# Edits to a nanobody against a phage deoxyribonucleotidase

The target is the 5'(3')-deoxyribonucleotidase of Bacillus phage SPbeta. The site spans helices and adjoining loops, mixing aromatic side chains with acidic and polar ones.

Target sequence: MKKVIAIDMDQVLADLLSDWVAYINTYDDPFLKEKDILCWDIKKYTNTNNNVYRHLDYDLFRNLNVIEGSQRVTKELMKKYEVYVVTTATNHPDSLKAKLEWLTEYFPFIPHSNVVLCGNKNIIKADIMIDDGIHNLESFEGMKILFDAPHNRNENRFIRVMNWEEIERKLL

Starting nanobody: EVQLVESGGGLVQPGGSLRLSCAASGFTYTLKADYWVRQAPGKGLEWVSEISGYDGTTKYADSVEGRFTISRDNAKNTLYLQMNSLRPEDTAVYYCAKLIRGLDGPGTAKPSRGQGTLVTVSS

The predicted pose of the binder on its target:
């Protein structure tokens, strides 16, 4: 049987951080730089009293950019592995709808039965996990691949990949 | 380069109404959003309202929801903010701005903002 890969969506397939920072910078001064965000508590890197989390809505998630190389390499991975997308559920049903619509548009080759929306990833059983979230990798039992992002840049416990080309070389 | 000119500010009594306009010219990239921010004396910028460049969905800060209405006339390339039931705490310089998806990469787009228009709400 094929080995199973669990792939995170946010900041692995879809570039959440870039758009989130761009929206915050409509009112933040000095401008927030993506590279300076060293943990997911993004508010601590801003100089504003505005609710920076309001931007995490349907419109944001529906319109995220695809991370370079992710479509091509994921399609090749599906020839060798069973590929699942595992993404965090939110309290806003419209944001979940946006994530599913986004995947249908940009990753139409991934069946809906292979998309998992969950709150806690610790129940996910797979052979390989590709994730930018340290918490998700710490609780995973299998091969752990850390997808590089500013908020995990100081982490050195896991196999790190900088981009989808490195995933290709490692797994294909 | 996008150029933005705000107008329609002035002095108004509490409970009154104003309509702000923002005329835009020069534009080369896909629009993510039009928005209004304001700066009260001695305070930082406050996000006020936004209209999506993708589907026209509107959003409002809690402090103005139900009183302010953002709209856009694409034929005139003009953004509007209808402000009703104005309160003294709405006193600020109001700026319109555009968030544009650049071809050079994500997260680096600088919002274009105009000079602002002053709204004073005072008895």

All structures and binding effects described here are computed rather than measured. Numbering is sequential along each chain and follows no antibody scheme.

At the start, the binder's CDR2 loop faces target Asp57, Asp59 and Asn63, while CDR1 and CDR3 meet the helix carrying target Asp19 and Thr26. Each variant is made from, and compared with, the best design so far.

## Lysine 59 to asparagine

This CDR2 edit is computed to be unfavorable and is dropped. Binder Lys59 forms a salt bridge with target Asp57, whereas the shorter, neutral asparagine only grazes target Arg54 and Asp57. Losing the charge pair probably explains the result.

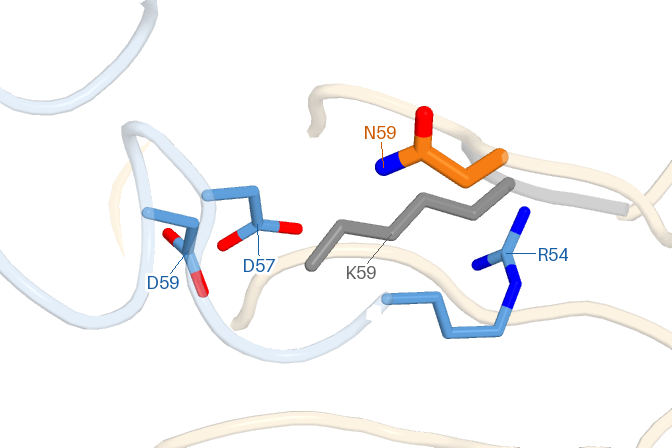
Lysine 59 to asparagine, with the old side chain gray, the new one orange, and target Arg54, Asp57 and Asp59 blue. Each close-up shows one of several predicted models, with close polar atoms joined by dashes; the discussion ignores those that don't recur across predictions.

## Serine 52 to tyrosine, arginine 101 to leucine, proline 106 to threonine

This variant is expected to be a weaker binder and is set aside. Binder Tyr52 trades serine's hydrogen bond to target Asp59 for one to Asp57 and lies against both aspartates. In CDR3, Leu101 loses arginine's hydrogen bonds to target Asn63 and Asn65, and Thr106 makes no lasting contact. The lost bonds may matter, but no edit is isolated.

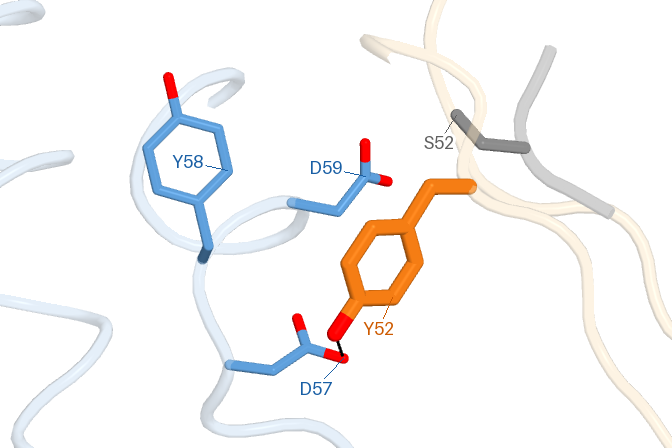
Serine 52 to tyrosine, beside target Asp57, Tyr58 and Asp59.

## Serine 52 to histidine, tyrosine 54 to glutamine, proline 106 to glutamine

Together these edits are computed to be neutral, and none is kept. Binder His52 touches target Asp59 without serine's hydrogen bond, binder Gln54 loses most of tyrosine's contact with target Asn63, and binder position 106 stays peripheral. Gains elsewhere, including a salt bridge from binder Arg101 to target Asp19, may compensate.

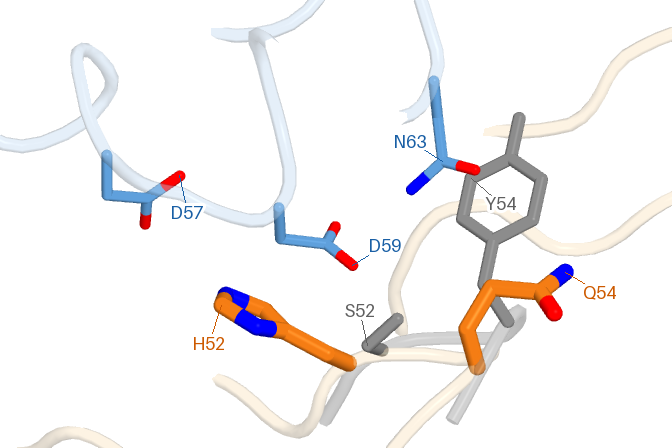
Tyrosine 54 to glutamine and serine 52 to histidine, with target Asp57, Asp59 and Asn63.

## Lysine 59 to histidine, leucine 99 to phenylalanine

A weaker binder is expected from this pair, so the starting design stays. Binder His59 gives up the salt bridge to target Asp57 for a hydrogen bond to target Arg54. In CDR3, Phe99 keeps leucine's contacts with target Ala22 and Tyr23 but meets Asp19 instead of Thr26. Either the lost charge or the added bulk could be responsible.

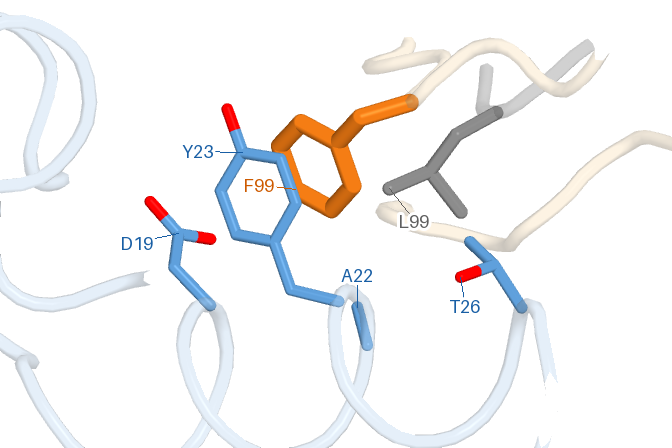
Leucine 99 to phenylalanine, with target Asp19, Ala22, Tyr23 and Thr26.

## Tyrosine 54 to leucine, glycine 107 to phenylalanine

The combination is computed to be unfavorable and is discarded. Binder Leu54 rests against target Tyr58 and Arg62 instead of Asn63. The backbone hydrogen bond of binder position 107 moves from target Ser18 to Asn65, while binder Arg101 loses its own bond to that asparagine. These mixed changes offer no clear cause.

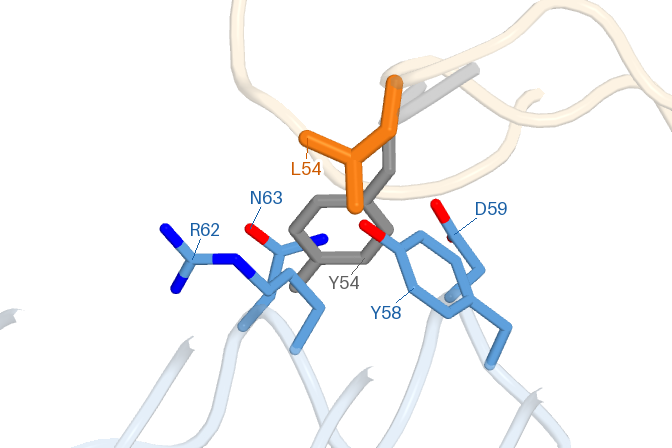
Tyrosine 54 to leucine, with the old binder laid onto the new pose near target Tyr58, Asp59, Arg62 and Asn63.

## Tyrosine 54 to arginine

Expected binding is about the same, and tyrosine stays. Where the ring lies against target Asn63, the binder's new arginine makes a hydrogen bond, but it also brings positive charge close to target Arg62. The bond and the repulsion may roughly cancel.

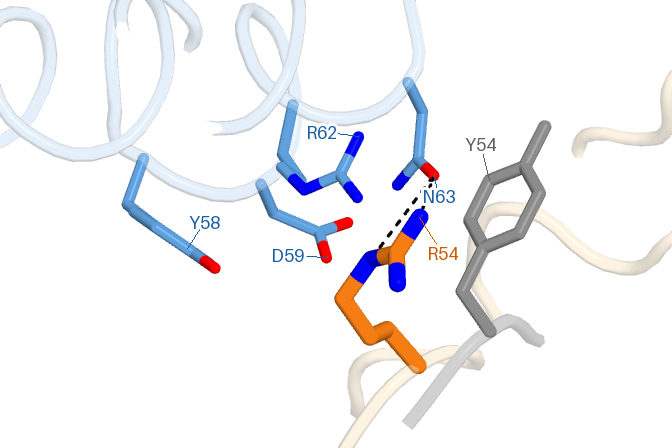
Tyrosine 54 to arginine, among target Tyr58, Asp59, Arg62 and Asn63.

## Glutamate 50 to phenylalanine, leucine 99 to glutamine

These edits are expected to give a weaker binder and are not retained. Binder Phe50 removes a negative charge near target Asp59 and contacts target Tyr23. Binder Gln99 hydrogen-bonds to target Asp19 but places a polar amide against Ala22 and Tyr23. That patch may prefer a hydrocarbon side chain, although the two edits cannot be separated.

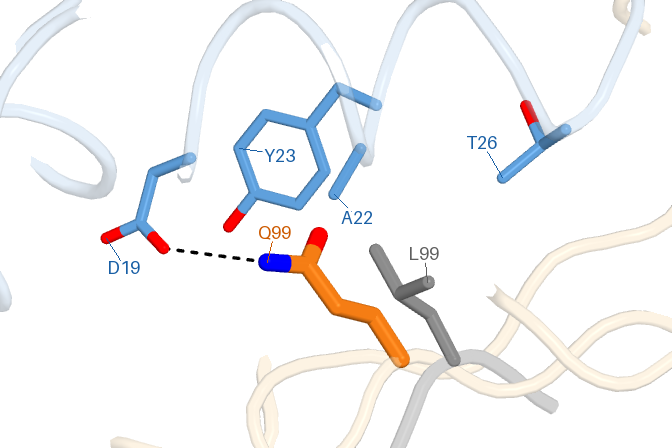
Leucine 99 to glutamine, with target Asp19, Ala22, Tyr23 and Thr26.

## Lysine 59 to arginine, glycine 107 to glutamine

This pair is computed to be slightly unfavorable and is left out. Binder Arg59 preserves the salt bridge to target Asp57, which may be why the loss is small. Binder Gln107 bonds through its backbone to target Asn65 instead of Ser18, and binder Arg113 loses its hydrogen bond to target Thr26.

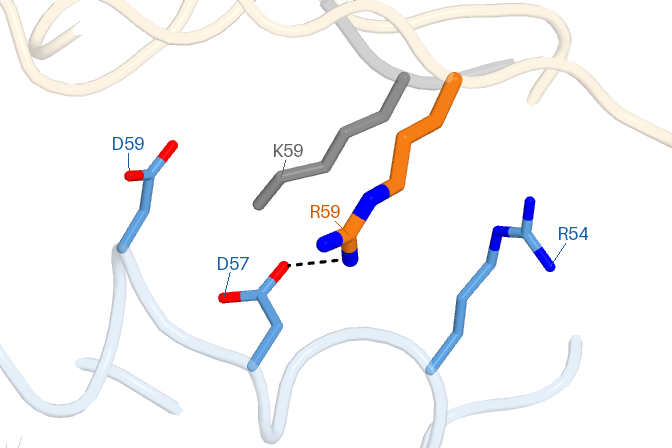
Lysine 59 to arginine, near target Arg54, Asp57 and Asp59.

## Proline 106 to threonine

Alone, this CDR3 edit is computed to be favorable, and it is carried forward. Both residues only brush target Asn65, so direct contact does not explain the gain. Replacing rigid proline may let the binder settle differently: its Gly53 gains a backbone hydrogen bond to target Asp59, and its Asp55 no longer crowds that like charge. The earlier loss with Thr106 therefore probably involves the accompanying edits.

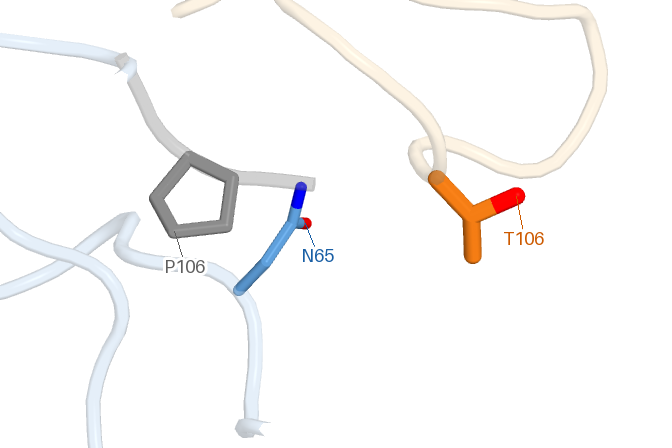
Proline 106 to threonine, with the old binder laid onto the new pose beside target Asn65.

## Glycine 107 to arginine

The edit is computed to be neutral, so glycine remains. In the best design so far, binder Gly107 already hydrogen-bonds through its backbone to target Asn65. Arginine keeps that bond, and its long side chain appears to add little.

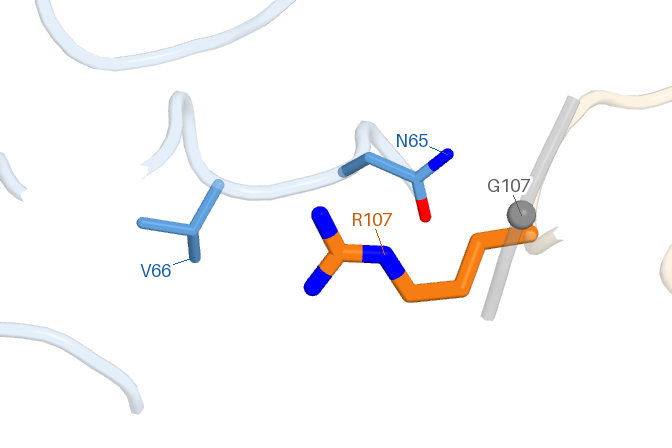
Glycine 107 to arginine, beside target Asn65 and Val66.

## Tyrosine 35 to glutamine, threonine 108 to glutamine

This variant is expected to bind about equally well and is not adopted. In CDR1, Gln35 loses the ring's contact with target Tyr23 but adds a hydrogen bond to target Thr26. In CDR3, Gln108 bonds to target Ser18, which threonine scarcely reaches. The polar gains may just offset the lost packing.

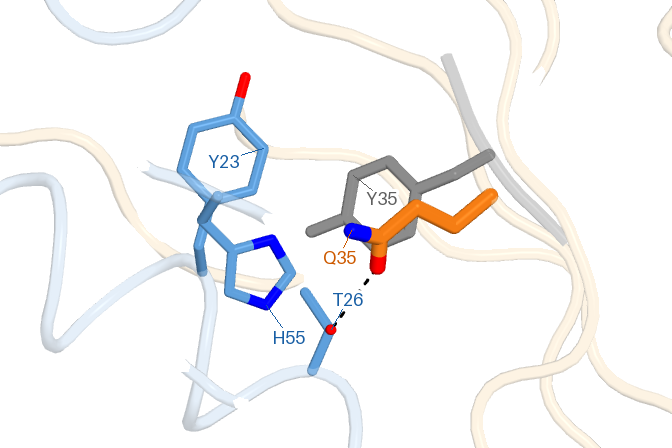
Tyrosine 35 to glutamine, with target Tyr23, Thr26 and His55.

## Leucine 99 to valine, proline 111 to threonine

A stronger binder is expected from these CDR3 edits, and both are kept. Binder Val99 retains the contacts with target Ala22 and Tyr23 using a smaller hydrophobic side chain. Binder Thr111 lies against target Asn25, Thr26 and Phe31, as proline does, and adds a hydrogen bond to the backbone of target Ala22. Proline cannot donate such a bond, which suggests a reason for the gain, though neither edit is tested alone.

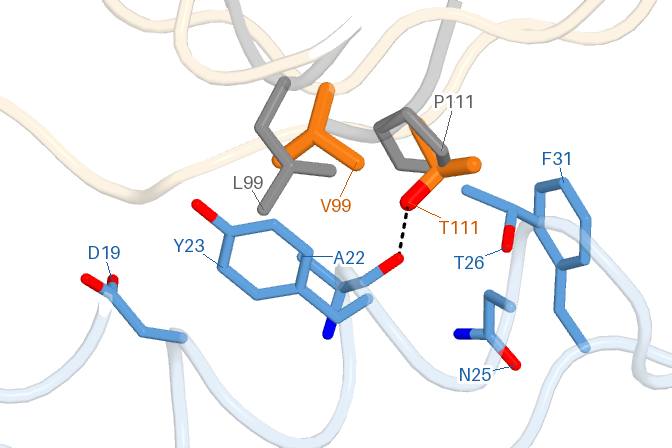
Proline 111 to threonine and leucine 99 to valine, with target Asp19, Ala22, Tyr23, Asn25, Thr26 and Phe31.

## Aspartate 55 to serine, glycine 105 to proline, glycine 107 to serine

This set is computed to be favorable and joins the best design so far. Binder Ser55 replaces a like-charge approach to target Asp59 with a hydrogen bond. Where glycine only skims target Asn65, binder Pro105 forms a backbone-to-backbone hydrogen bond with target Val66 and rests on target Tyr106. Binder Ser107 keeps the backbone bond to target Asn65. Both charge relief and firmer loop anchoring may contribute.

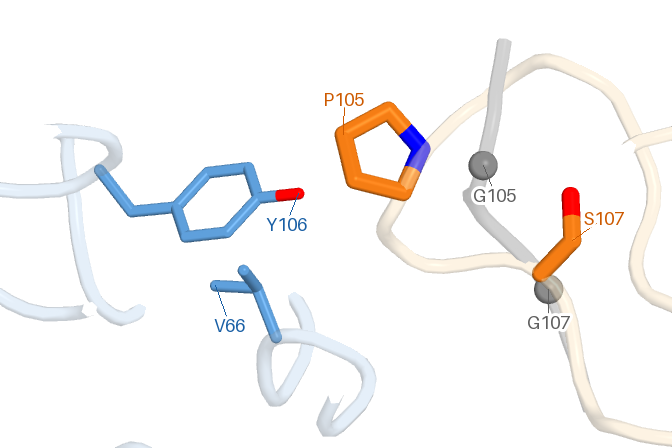
Glycine 105 to proline and glycine 107 to serine, with the old binder laid onto the new pose near target Val66 and Tyr106.

## Serine 55 to arginine, proline 105 to phenylalanine, threonine 111 to valine

The resulting variant is expected to be a weaker binder and is dropped. Binder Arg55 forms a salt bridge with target Asp59, but binder Phe105 loses the bond to target Val66 and the contact with target Tyr106. Binder Val111 keeps threonine's packing but lacks its hydroxyl and the bond to target Ala22. The CDR3 losses plausibly outweigh the new charge pair.

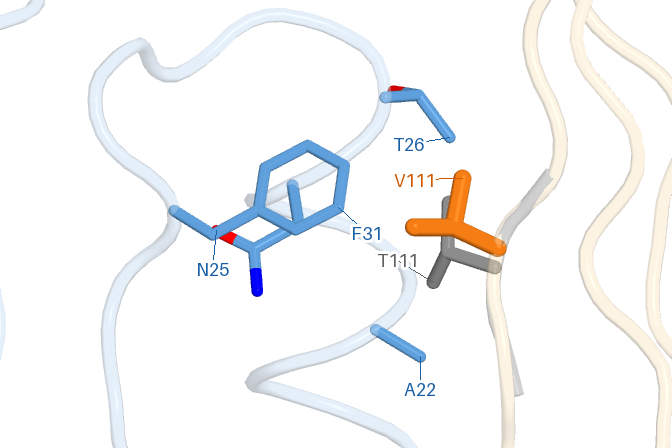
Threonine 111 to valine, with target Ala22, Asn25, Thr26 and Phe31.

## Tyrosine 35 to asparagine, serine 55 to methionine, proline 105 to tyrosine

Computed binding is essentially unchanged, and these edits are not taken up. Binder Asn35 still touches target Thr26 but no longer Tyr23 or His55, and binder Met55 loses the hydrogen bond to target Asp59. Binder Tyr105 preserves proline's interactions with target Val66 and Tyr106 and adds a hydrogen bond to target Gln71, perhaps balancing those losses.

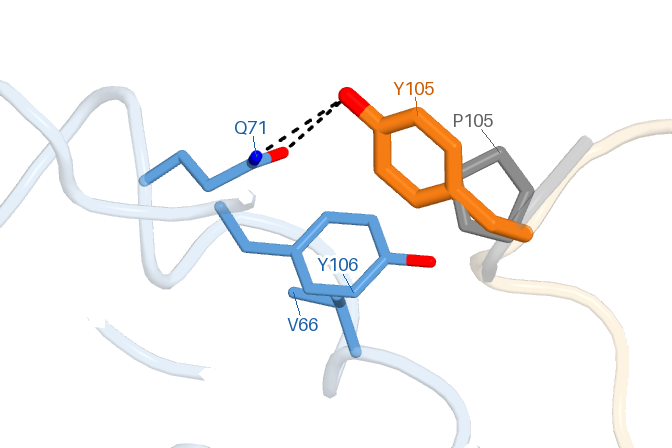
Proline 105 to tyrosine, with target Val66, Gln71 and Tyr106.

## The best design and what the target wants

The best design overall carries Ser55, Val99, Pro105, Thr106, Ser107 and Thr111. It is expected to be a far stronger binder than the start, and its interface is predicted with confidence.

Final nanobody: EVQLVESGGGLVQPGGSLRLSCAASGFTYTLKADYWVRQAPGKGLEWVSEISGYSGTTKYADSVEGRFTISRDNAKNTLYLQMNSLRPEDTAVYYCAKVIRGLDPTSTAKTSRGQGTLVTVSS

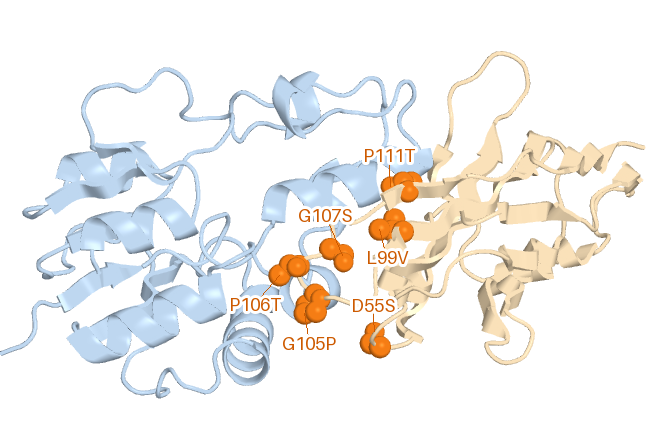
The final complex, with the target pale blue, the binder pale orange and side chains that differ from the start as orange spheres.

Much of the modelled interface rests on unedited binder residues: Lys32 pairs with target Asp19, framework Leu45 and Trp47 cover target Tyr27, and binder Arg113 pairs with target Asp29.

Facing the target's acidic Asp57 and Asp59, the predictions favor lysine at binder position 59 and small hydrogen-bonding side chains at 52 and 55. Along the target helix bearing Ala22 and Tyr23, they favor a compact aliphatic residue at binder position 99 and threonine at 111. They also favor threonine over proline at binder position 106, and a residue at 105 that keeps the backbone bond to target Val66. Binder positions 35, 54 and 107 appear to tolerate some substitution.

The predictions argue against removing the binder's positive charge at 59. More tentatively, because the evidence comes from combined edits, they disfavor an acid at 55, an aromatic or polar residue at 99, and edits that strip CDR3 of its hydrogen bonds to the target.